Researcher: The target is XisI protein from Bacteroidota, and the binder is a 93-residue minibinder.

Target sequence: MDKITQYQQIILALLQEYAAIKKTLTPGITSQLLIDRENHHYQLLSIGWHNNRFTYTIAFHFDIIDGKIWIQQNNTDALIADELVEKGVSREDIVLGFVPEKAREYSGYGMG

Starting binder: PSPAERAWQQGVFAAAGRLLERMMSHVAQLAAAGRPGEMPAEIDEILAEVERIAVAELSRKHGKPPDVVRAAFRRQAAKVIKVVREVVEDYLQ

A model of the two together, with the target as the first chain:
């Protein structure tokens, strides 16, 4: 199995795990996996009404760019980069895209 | 540097990286919620939490006194905190 296919499978498994958790957390809020397998865009969207507030939030957004996983959005308290490493992603292949470029050298992950 | 020294340094860097990820994720959450005024206090809470965990874990793993670990963590964390506070200042003007 090539690296990009392996990373895709890791991302999908991770997003499915979080979708299952979020389904049970807040009434009226559902999770949608928004997947572009061909161009490697992977999102988990939280959407719906709860307590007269409408939620439309991308909880996670991953891209695969040049063999690296870019975390473009993390709107949770999870250490999602550590979870990717635990599932077998090399640290140099993870980029914290939601972090300012000048701070990425302090992340312990890839620079892009 | 020895293998043990490299492992120790990598542990400190990893802890500071976790701080960066936690702080920036929370800044994004507060921004999306329209609550940027809460960012300074909540960043300070995250720092205290991550420091406590890092000191306990790294002291145990590398056999170093907690005060030595705390000093090393704070030195590396200062670089992270500087950038995060600049982002927060932009939100607060």
């Amino acid at each position: 199995m090539d690296k990009i296919t392996q990373y895709q499978q890791i991302i999908l498994a991770l997003l499915q795990e979080y979708a299952a958790i979020k389904k049970t957390l807040t009434p009226g809020i559902t999770s949608q996996l928004l997947i572009d397998r061909e161009n490697h865009h992977y999102q988990l969207l939280s959407i719906g009404w709860h307590n007269n507030r409408f939620t439309y939030t991308i909880a996670f957004h991953f891209d695969i760019i040049d063999g690296k996983i870019w975390i473009q959005q993390n709107n949770t308290d999870a250490l999602i980069a550590d979870e990717l490493v635990e599932k077998g992603v090399s640290r140099e292949d993870i980029v914290l895209g939601f972090v300012p470029e000048k701070a990425r050298e302090y992340s312990g992950y890839g620079m892009g | 540097p020895s293998p043990a020294e490299r492992a120790w340094q990598q542990g400190v860097f990893a802890a500071a990286g976790r701080l960066l990820e936690r702080m920036m994720s929370h800044v994004a959450q507060l921004a999306a919620a329209g609550r940027p005024g809460e960012m300074p206090a909540e960043i300070d809470e995250i720092l205290a939490e991550v420091e406590r965990i890092a000191v306990a874990e790294l002291s145990r793993k590398h056999g170093k006194p907690p005060d030595v670990v705390r000093a090393a963590f704070r030195r590396q964390a200062a670089k992270v905190i500087k950038v995060v506070r600049e982002v927060v200042e932009d939100y607060l003007q």

Where does the binder sit?

Modeller: Its helix 1 lies along the target's Q73 to D82 stretch and a largely hydrophobic patch around F98, V99, P100, A103 and Y106. Helix 3 meets the edge of that patch, near target K102. These complexes are modelled, and every binding outcome is a prediction drawn from them rather than a measurement. Each variant is compared with the parent sequence, meaning the best design so far.

Researcher: Binder E21 rests on target L79 and hydrogen-bonds to the I80 and A81 backbone, while binder V83 touches target P100, K102 and A103. Is E21N/V83P affinity-enhancing, affinity-reducing or affinity-neutral?

Modeller: Affinity-neutral in the prediction, so the parent sequence stays. N21 touches target L96 instead, and P83 retains target K102 and A103. The rest of the interface apparently tolerates losing those backbone bonds.

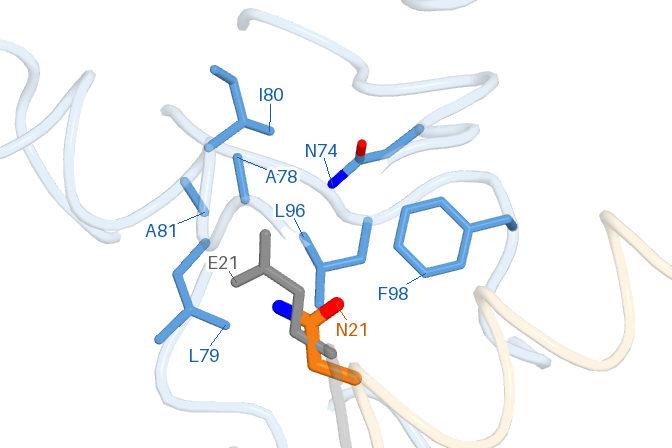
E21N near target L79, I80, A81 and L96, with the old side chain gray, the new one orange and target residues blue. Throughout, dashed lines are the polar contacts of just the one model drawn; some don't hold up in repeat predictions, and the text doesn't count them.

Researcher: R18L/E21N repeats that glutamate edit and replaces binder R18, which lies on target L79 and forms a salt bridge with D82. Is binding up, down or flat?

Modeller: Predicted to be far down, with no reliable placement of the binder. Since E21N is tolerated alongside V83P, suspicion falls on R18L or on changing both neighbours of target L79 together.

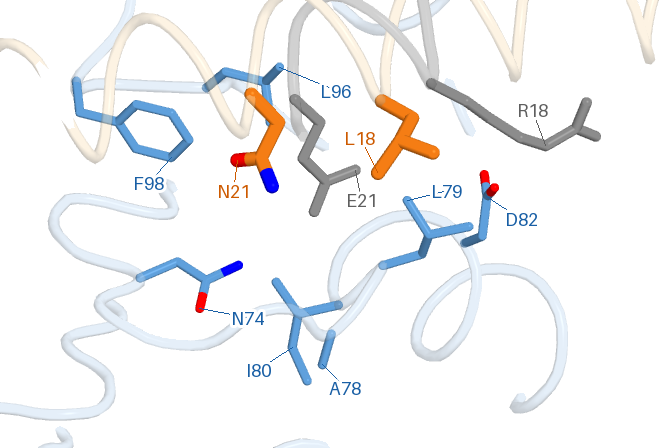
R18L/E21N beside target L79, I80 and D82.

Researcher: Binder M24 nestles against target F98, V99 and P100, and binder V87 grazes that proline. Does M24I/V87L disrupt association?

Modeller: Yes, predicted association is severely disrupted, and no convincing complex emerges. Branched isoleucine may fit poorly where flexible methionine lies, though V87L could contribute.

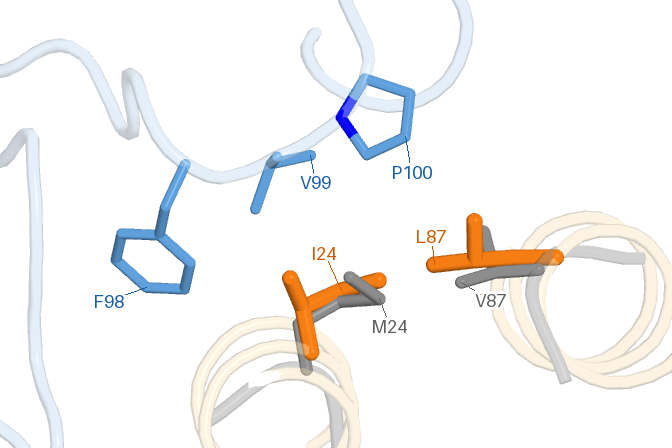
M24I/V87L with target F98, V99 and P100.

Researcher: Binder H26 only brushes target D77, and binder A28 scarcely reaches target Q73 and N75. Does H26K/A28T tend to improve or spoil binding?

Modeller: It tends to improve predicted binding, and both edits enter the parent sequence. K26 forms a salt bridge with target D77, and T28 hydrogen-bonds to target Q73. Turning marginal contacts into polar pairings probably helps, but neither edit can take the credit alone.

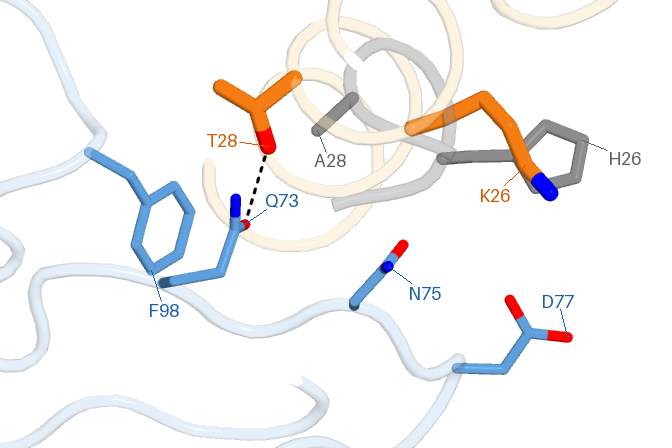
H26K/A28T near target Q73, N75 and D77.

Researcher: Binder L20 sits against target V99, A103, Y106 and S107. How would you categorise L20F?

Modeller: Strongly affinity-reducing in the model. F20 keeps those partners and adds target L96, but binder M24 loses target F98 and P100. The larger ring seems to dislodge its neighbour from the patch, so leucine stays.

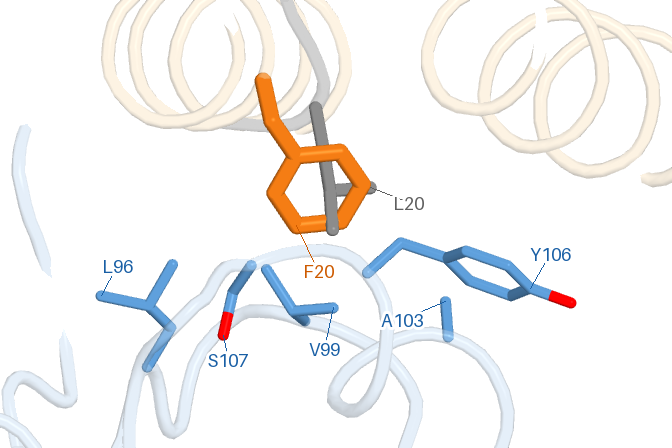
L20F among target L96, V99, A103, Y106 and S107.

Researcher: Binder K79 leans on target Y106. Up, down or flat after K79P?

Modeller: Predicted binding is flat, and the edit is left out. Proline still touches the tyrosine, suggesting that this contact does not need lysine's charge.

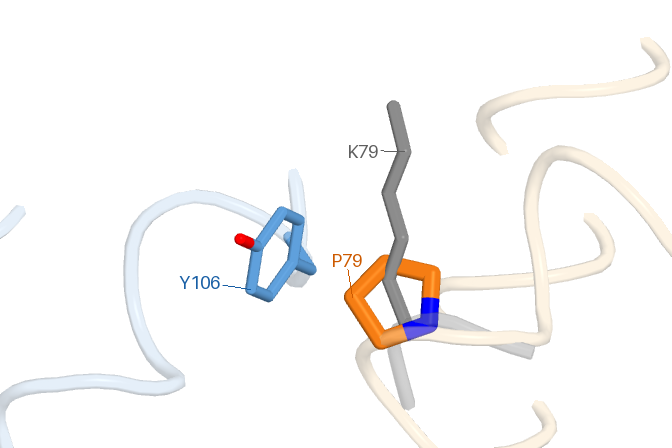
K79P beside target Y106.

Researcher: Binder A14 has no consistent contact with the target. Does A14R disrupt association?

Modeller: No, association is predicted to be promoted, and A14R joins the parent sequence. R14 lies against target R91 despite their shared positive charge. Contact along the long side chain may outweigh the repulsion.

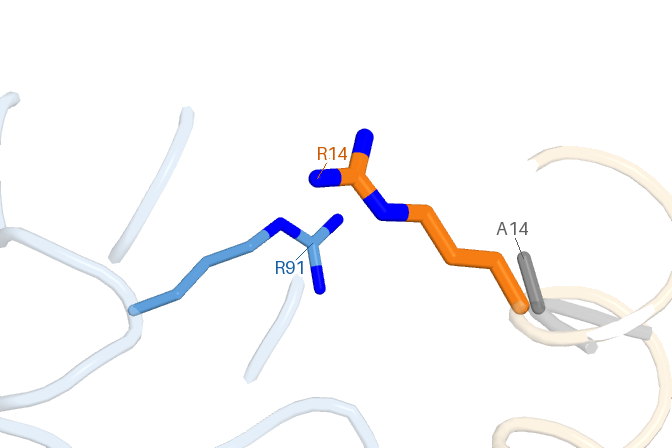
A14R beside target R91.

Researcher: Binder Q29 touches target N75 and hydrogen-bonds to the T76 backbone. Does Q29K improve or spoil binding?

Modeller: It seems to do neither in the prediction, so glutamine stays. K29 keeps target N75 but loses the backbone bond, and binder K26 loses its bridge to target D77. Neither polar link appears essential.

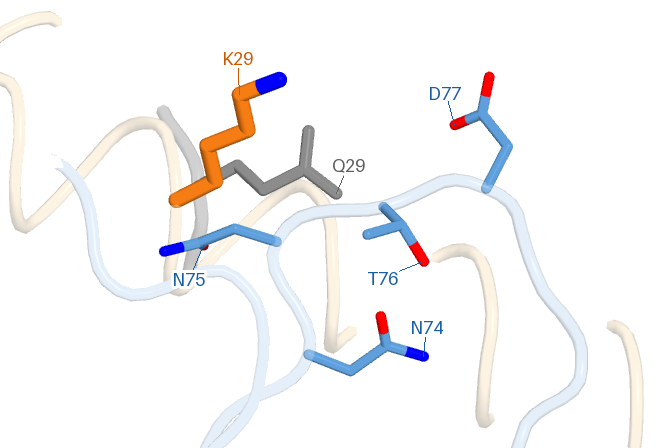
Q29K near target N75, T76 and D77.

Researcher: Q29H/V83W changes the same glutamine along with binder V83, now against target K102 and A103. Which category is that?

Modeller: Strongly affinity-reducing, as computed. H29 hydrogen-bonds to target N75 and W83 adds target P100, but binder L20 loses target A103 and binder E86 loses its salt bridge to target K102. Bulky tryptophan may disturb this edge, although its effect cannot be separated from histidine's.

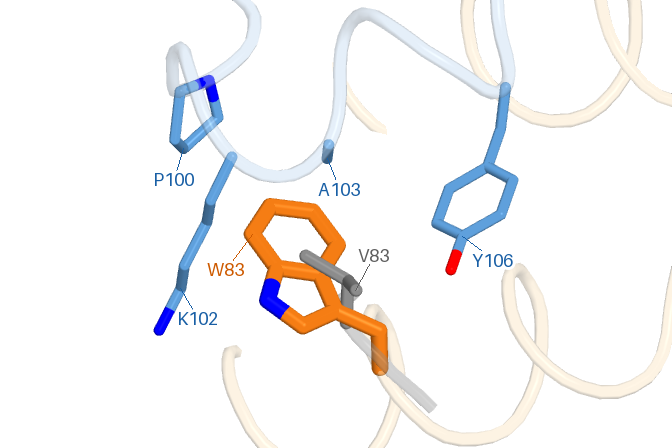
V83W with target P100, K102, A103 and Y106.

Researcher: Binder R14 rests on target R91, and binder V80 skims target Y106. Is binding up, down or flat after R14Q/V80L?

Modeller: Down, in the prediction. Q14 still touches target R91 and L80 settles on target Y106, but binder L20 loses that tyrosine and binder S25 loses its bond to target T76. The new contact may come at the expense of existing ones, or glutamine may pack less well than arginine.

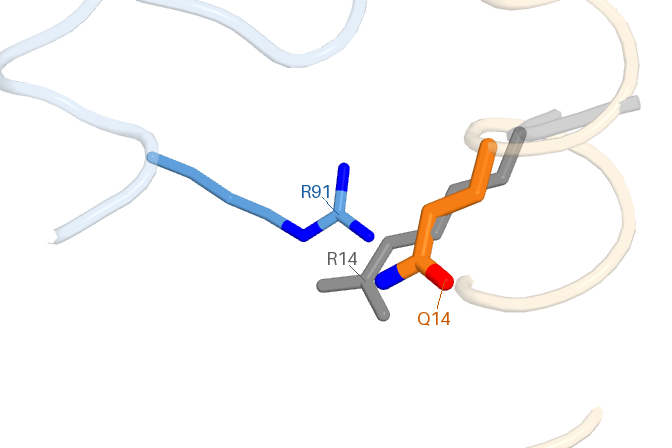
R14Q next to target R91.

Researcher: Binder L20 and M24 together cover the target patch that includes F98, V99 and A103. Does L20Q/M24I disrupt association?

Modeller: Yes, modelled association is badly disrupted, leaving no dependable bound arrangement. A polar amide probably suits this greasy surface poorly. However, both variants containing M24I fare badly, so L20Q cannot be singled out.

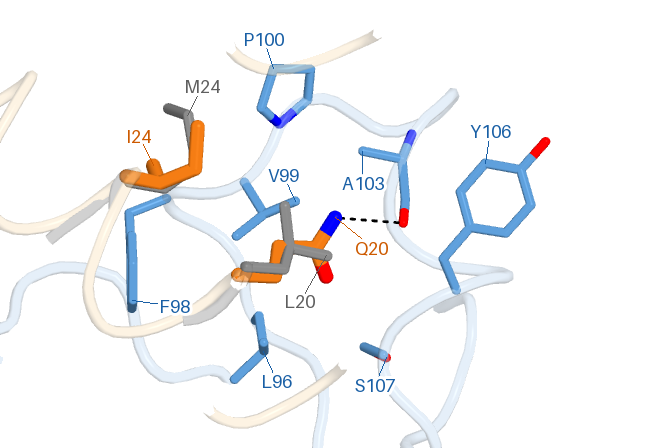
L20Q/M24I facing target F98, V99, P100, A103 and Y106.

Researcher: Binder S25 hydrogen-bonds to the backbone of target N74 and T76, while binder R14 meets target R91. Does R14F/S25A tend to improve or spoil binding?

Modeller: Neither, by the prediction, and the parent sequence stands. F14 touches target R91 and G108, and A25 touches target F98. The serine's bonds disappear, as do those from binder E21 to the target backbone, but added nonpolar contact may compensate.

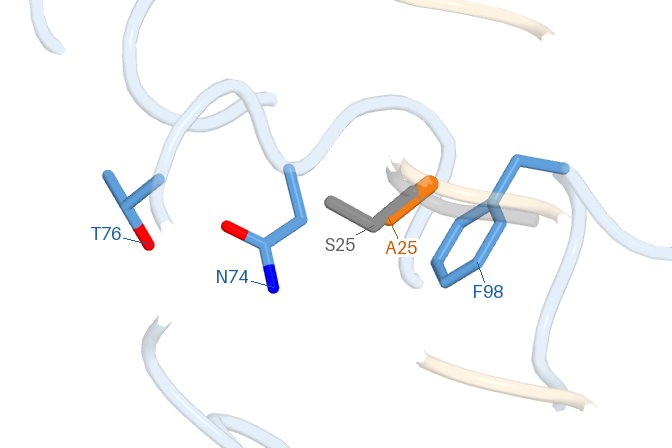
S25A near target N74, T76 and F98.

Researcher: How would you categorise R14Y alone, again replacing the arginine against target R91?

Modeller: Affinity-neutral in the model, so arginine remains. Y14 contacts target R91 and G108. Removing the like charge brings no clear gain, which suggests that a large contact surface matters more here than charge.

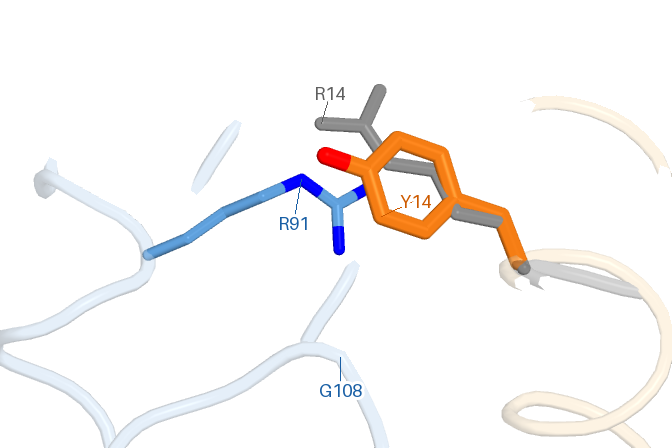
R14Y with target R91 and G108.

Researcher: Binder L20 occupies the hydrophobic patch, and binder E21 touches target L79 and L96 while bonding to the I80 and A81 backbone. Up, down or flat after L20E/E21K?

Modeller: Predicted binding is far down, and the binder has no well-defined position. Burying a carboxylate is generally costly, and lysine cannot accept hydrogen bonds as glutamate does. Either edit could be responsible.

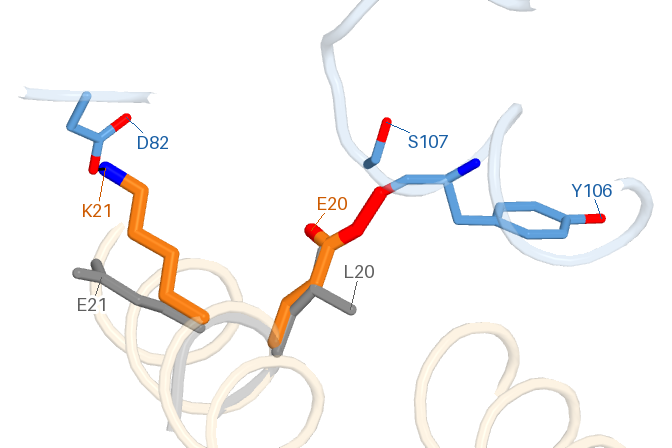
L20E/E21K near target D82, Y106 and S107, with the old binder overlaid on the new pose.

Researcher: Binder D90 makes no lasting contact with the target. Does D90E disrupt association?

Modeller: No, association is predicted to be unaffected, and the edit is not kept. E90 has the same charge and also lacks a steady partner, which probably explains the indifference.

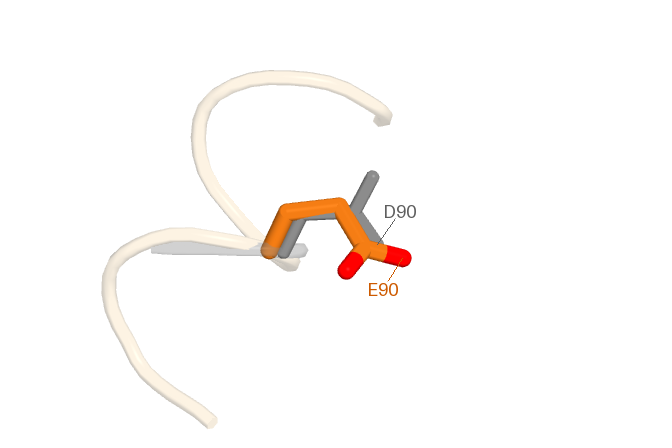
D90E, with no target residue near enough to be drawn.

Researcher: Binder R22 lies on target L79, and binder R14 on target R91. Does R14Y/R22M improve or spoil binding?

Modeller: It is expected to do neither, so both arginines stay. Y14 again reaches target R91 and G108, and M22 keeps target L79, although binder E21 and S25 lose bonds to the target backbone. Methionine plausibly stands in for arginine's nonpolar stem.

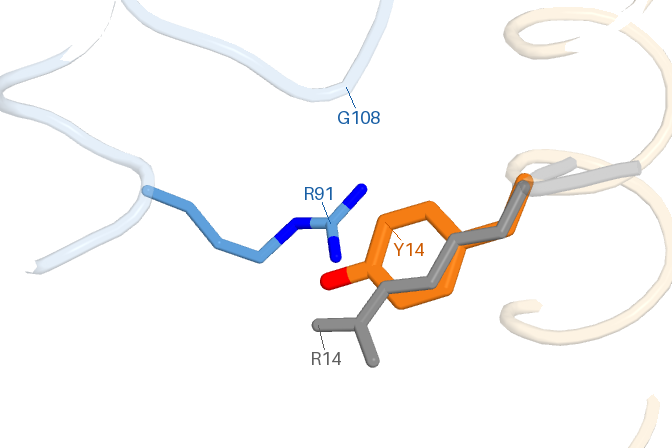
R14Y beside target R91 and G108.

Researcher: R14Q/M24E changes the binder's contact with target R91 and its methionine on target F98, V99 and P100. What is the category?

Modeller: Strongly affinity-reducing, by the prediction. Q14 keeps target R91, while E24 keeps target F98 and V99 but loses P100. Charge on a hydrophobic surface is a likely cost, though R14Q also appears in another weaker variant and may share the blame.

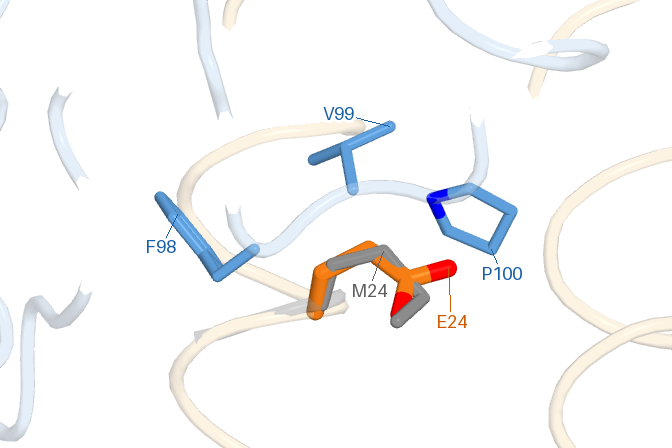
M24E against target F98, V99 and P100.

Researcher: Binder G17 lightly touches target Y106 and S107, and binder T28 now just grazes target Q73 and F98. Is binding up, down or flat after G17H/T28Y?

Modeller: Far down, as modelled. H17 contacts target Y106 and S107, Y28 contacts target F98, and each hydrogen-bonds to the target backbone. Meanwhile binder L20 loses target Y106 and binder V83 loses target K102. One or both rings may prop the surfaces apart despite the added bonds.

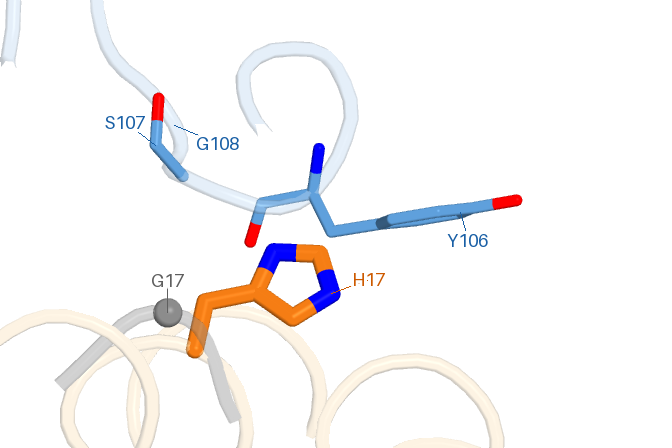
G17H near target Y106, S107 and G108.

Researcher: Neither binder A32 in helix 1 nor V50 in helix 2 has a regular target partner. Does A32N/V50R disrupt association?

Modeller: No, predicted association is promoted, and both edits are carried forward. N32 only brushes target Q73, and R50 just reaches target L79. Such faint contacts do not explain the gain.

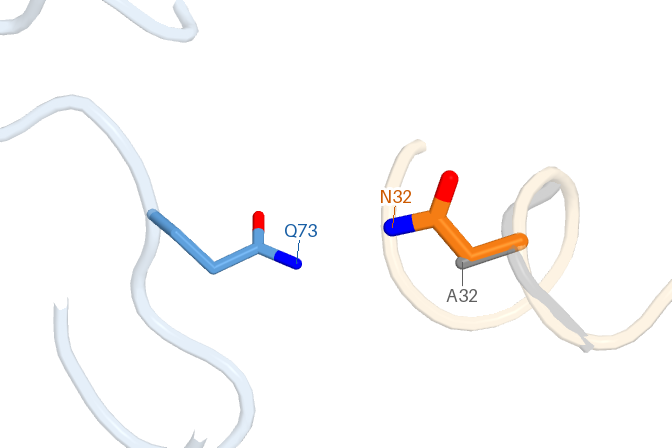
A32N beside target Q73.

Researcher: Which design comes out best overall?

Modeller: The one carrying A14R/H26K/A28T/A32N/V50R. It is predicted to bind far better than the start, and its interface is modelled with confidence.

Final binder: PSPAERAWQQGVFRAAGRLLERMMSKVTQLANAGRPGEMPAEIDEILAERERIAVAELSRKHGKPPDVVRAAFRRQAAKVIKVVREVVEDYLQ

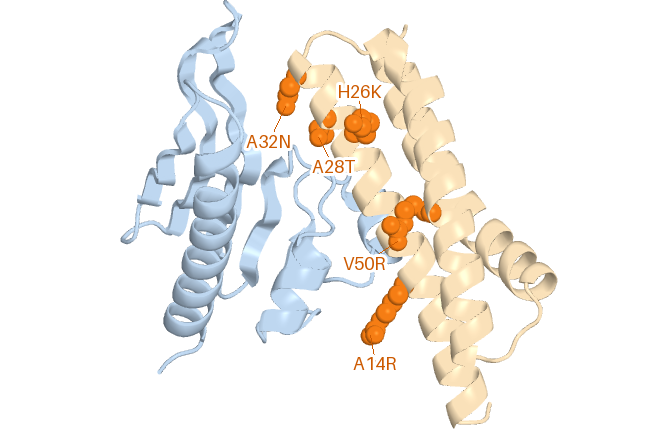
The whole final complex, with the target pale blue, the binder pale orange and side chains that differ from the start as orange spheres.

Researcher: What does this target want from a binder?

Modeller: The predictions favor a snug hydrophobic centre on helix 1, with leucine at binder position 20 against target V99, A103 and Y106, and methionine at 24 against target F98, V99 and P100. Every variant that changes either fares far worse. Alongside, binder R18 and E21 rest on target L79 and pair with target D82 and the nearby backbone, while binder V83 and E86 hold the edge at target K102.

At the rim, the predictions favor a large side chain at binder position 14, either arginine or an aromatic, along with the pairs K26 with T28 and N32 with R50. Binder positions 22, 25, 29, 79 and 90 each tolerate a substitution without clear gain.

The predictions argue against polar or charged residues in the centre, an aromatic at binder position 20, and replacing R18 and E21 together. Bulky rings at binder positions 17, 28 and 83 are also suspect, though that evidence comes from paired edits. An extra contact is not expected to help when it loosens the packing of binder L20 or M24.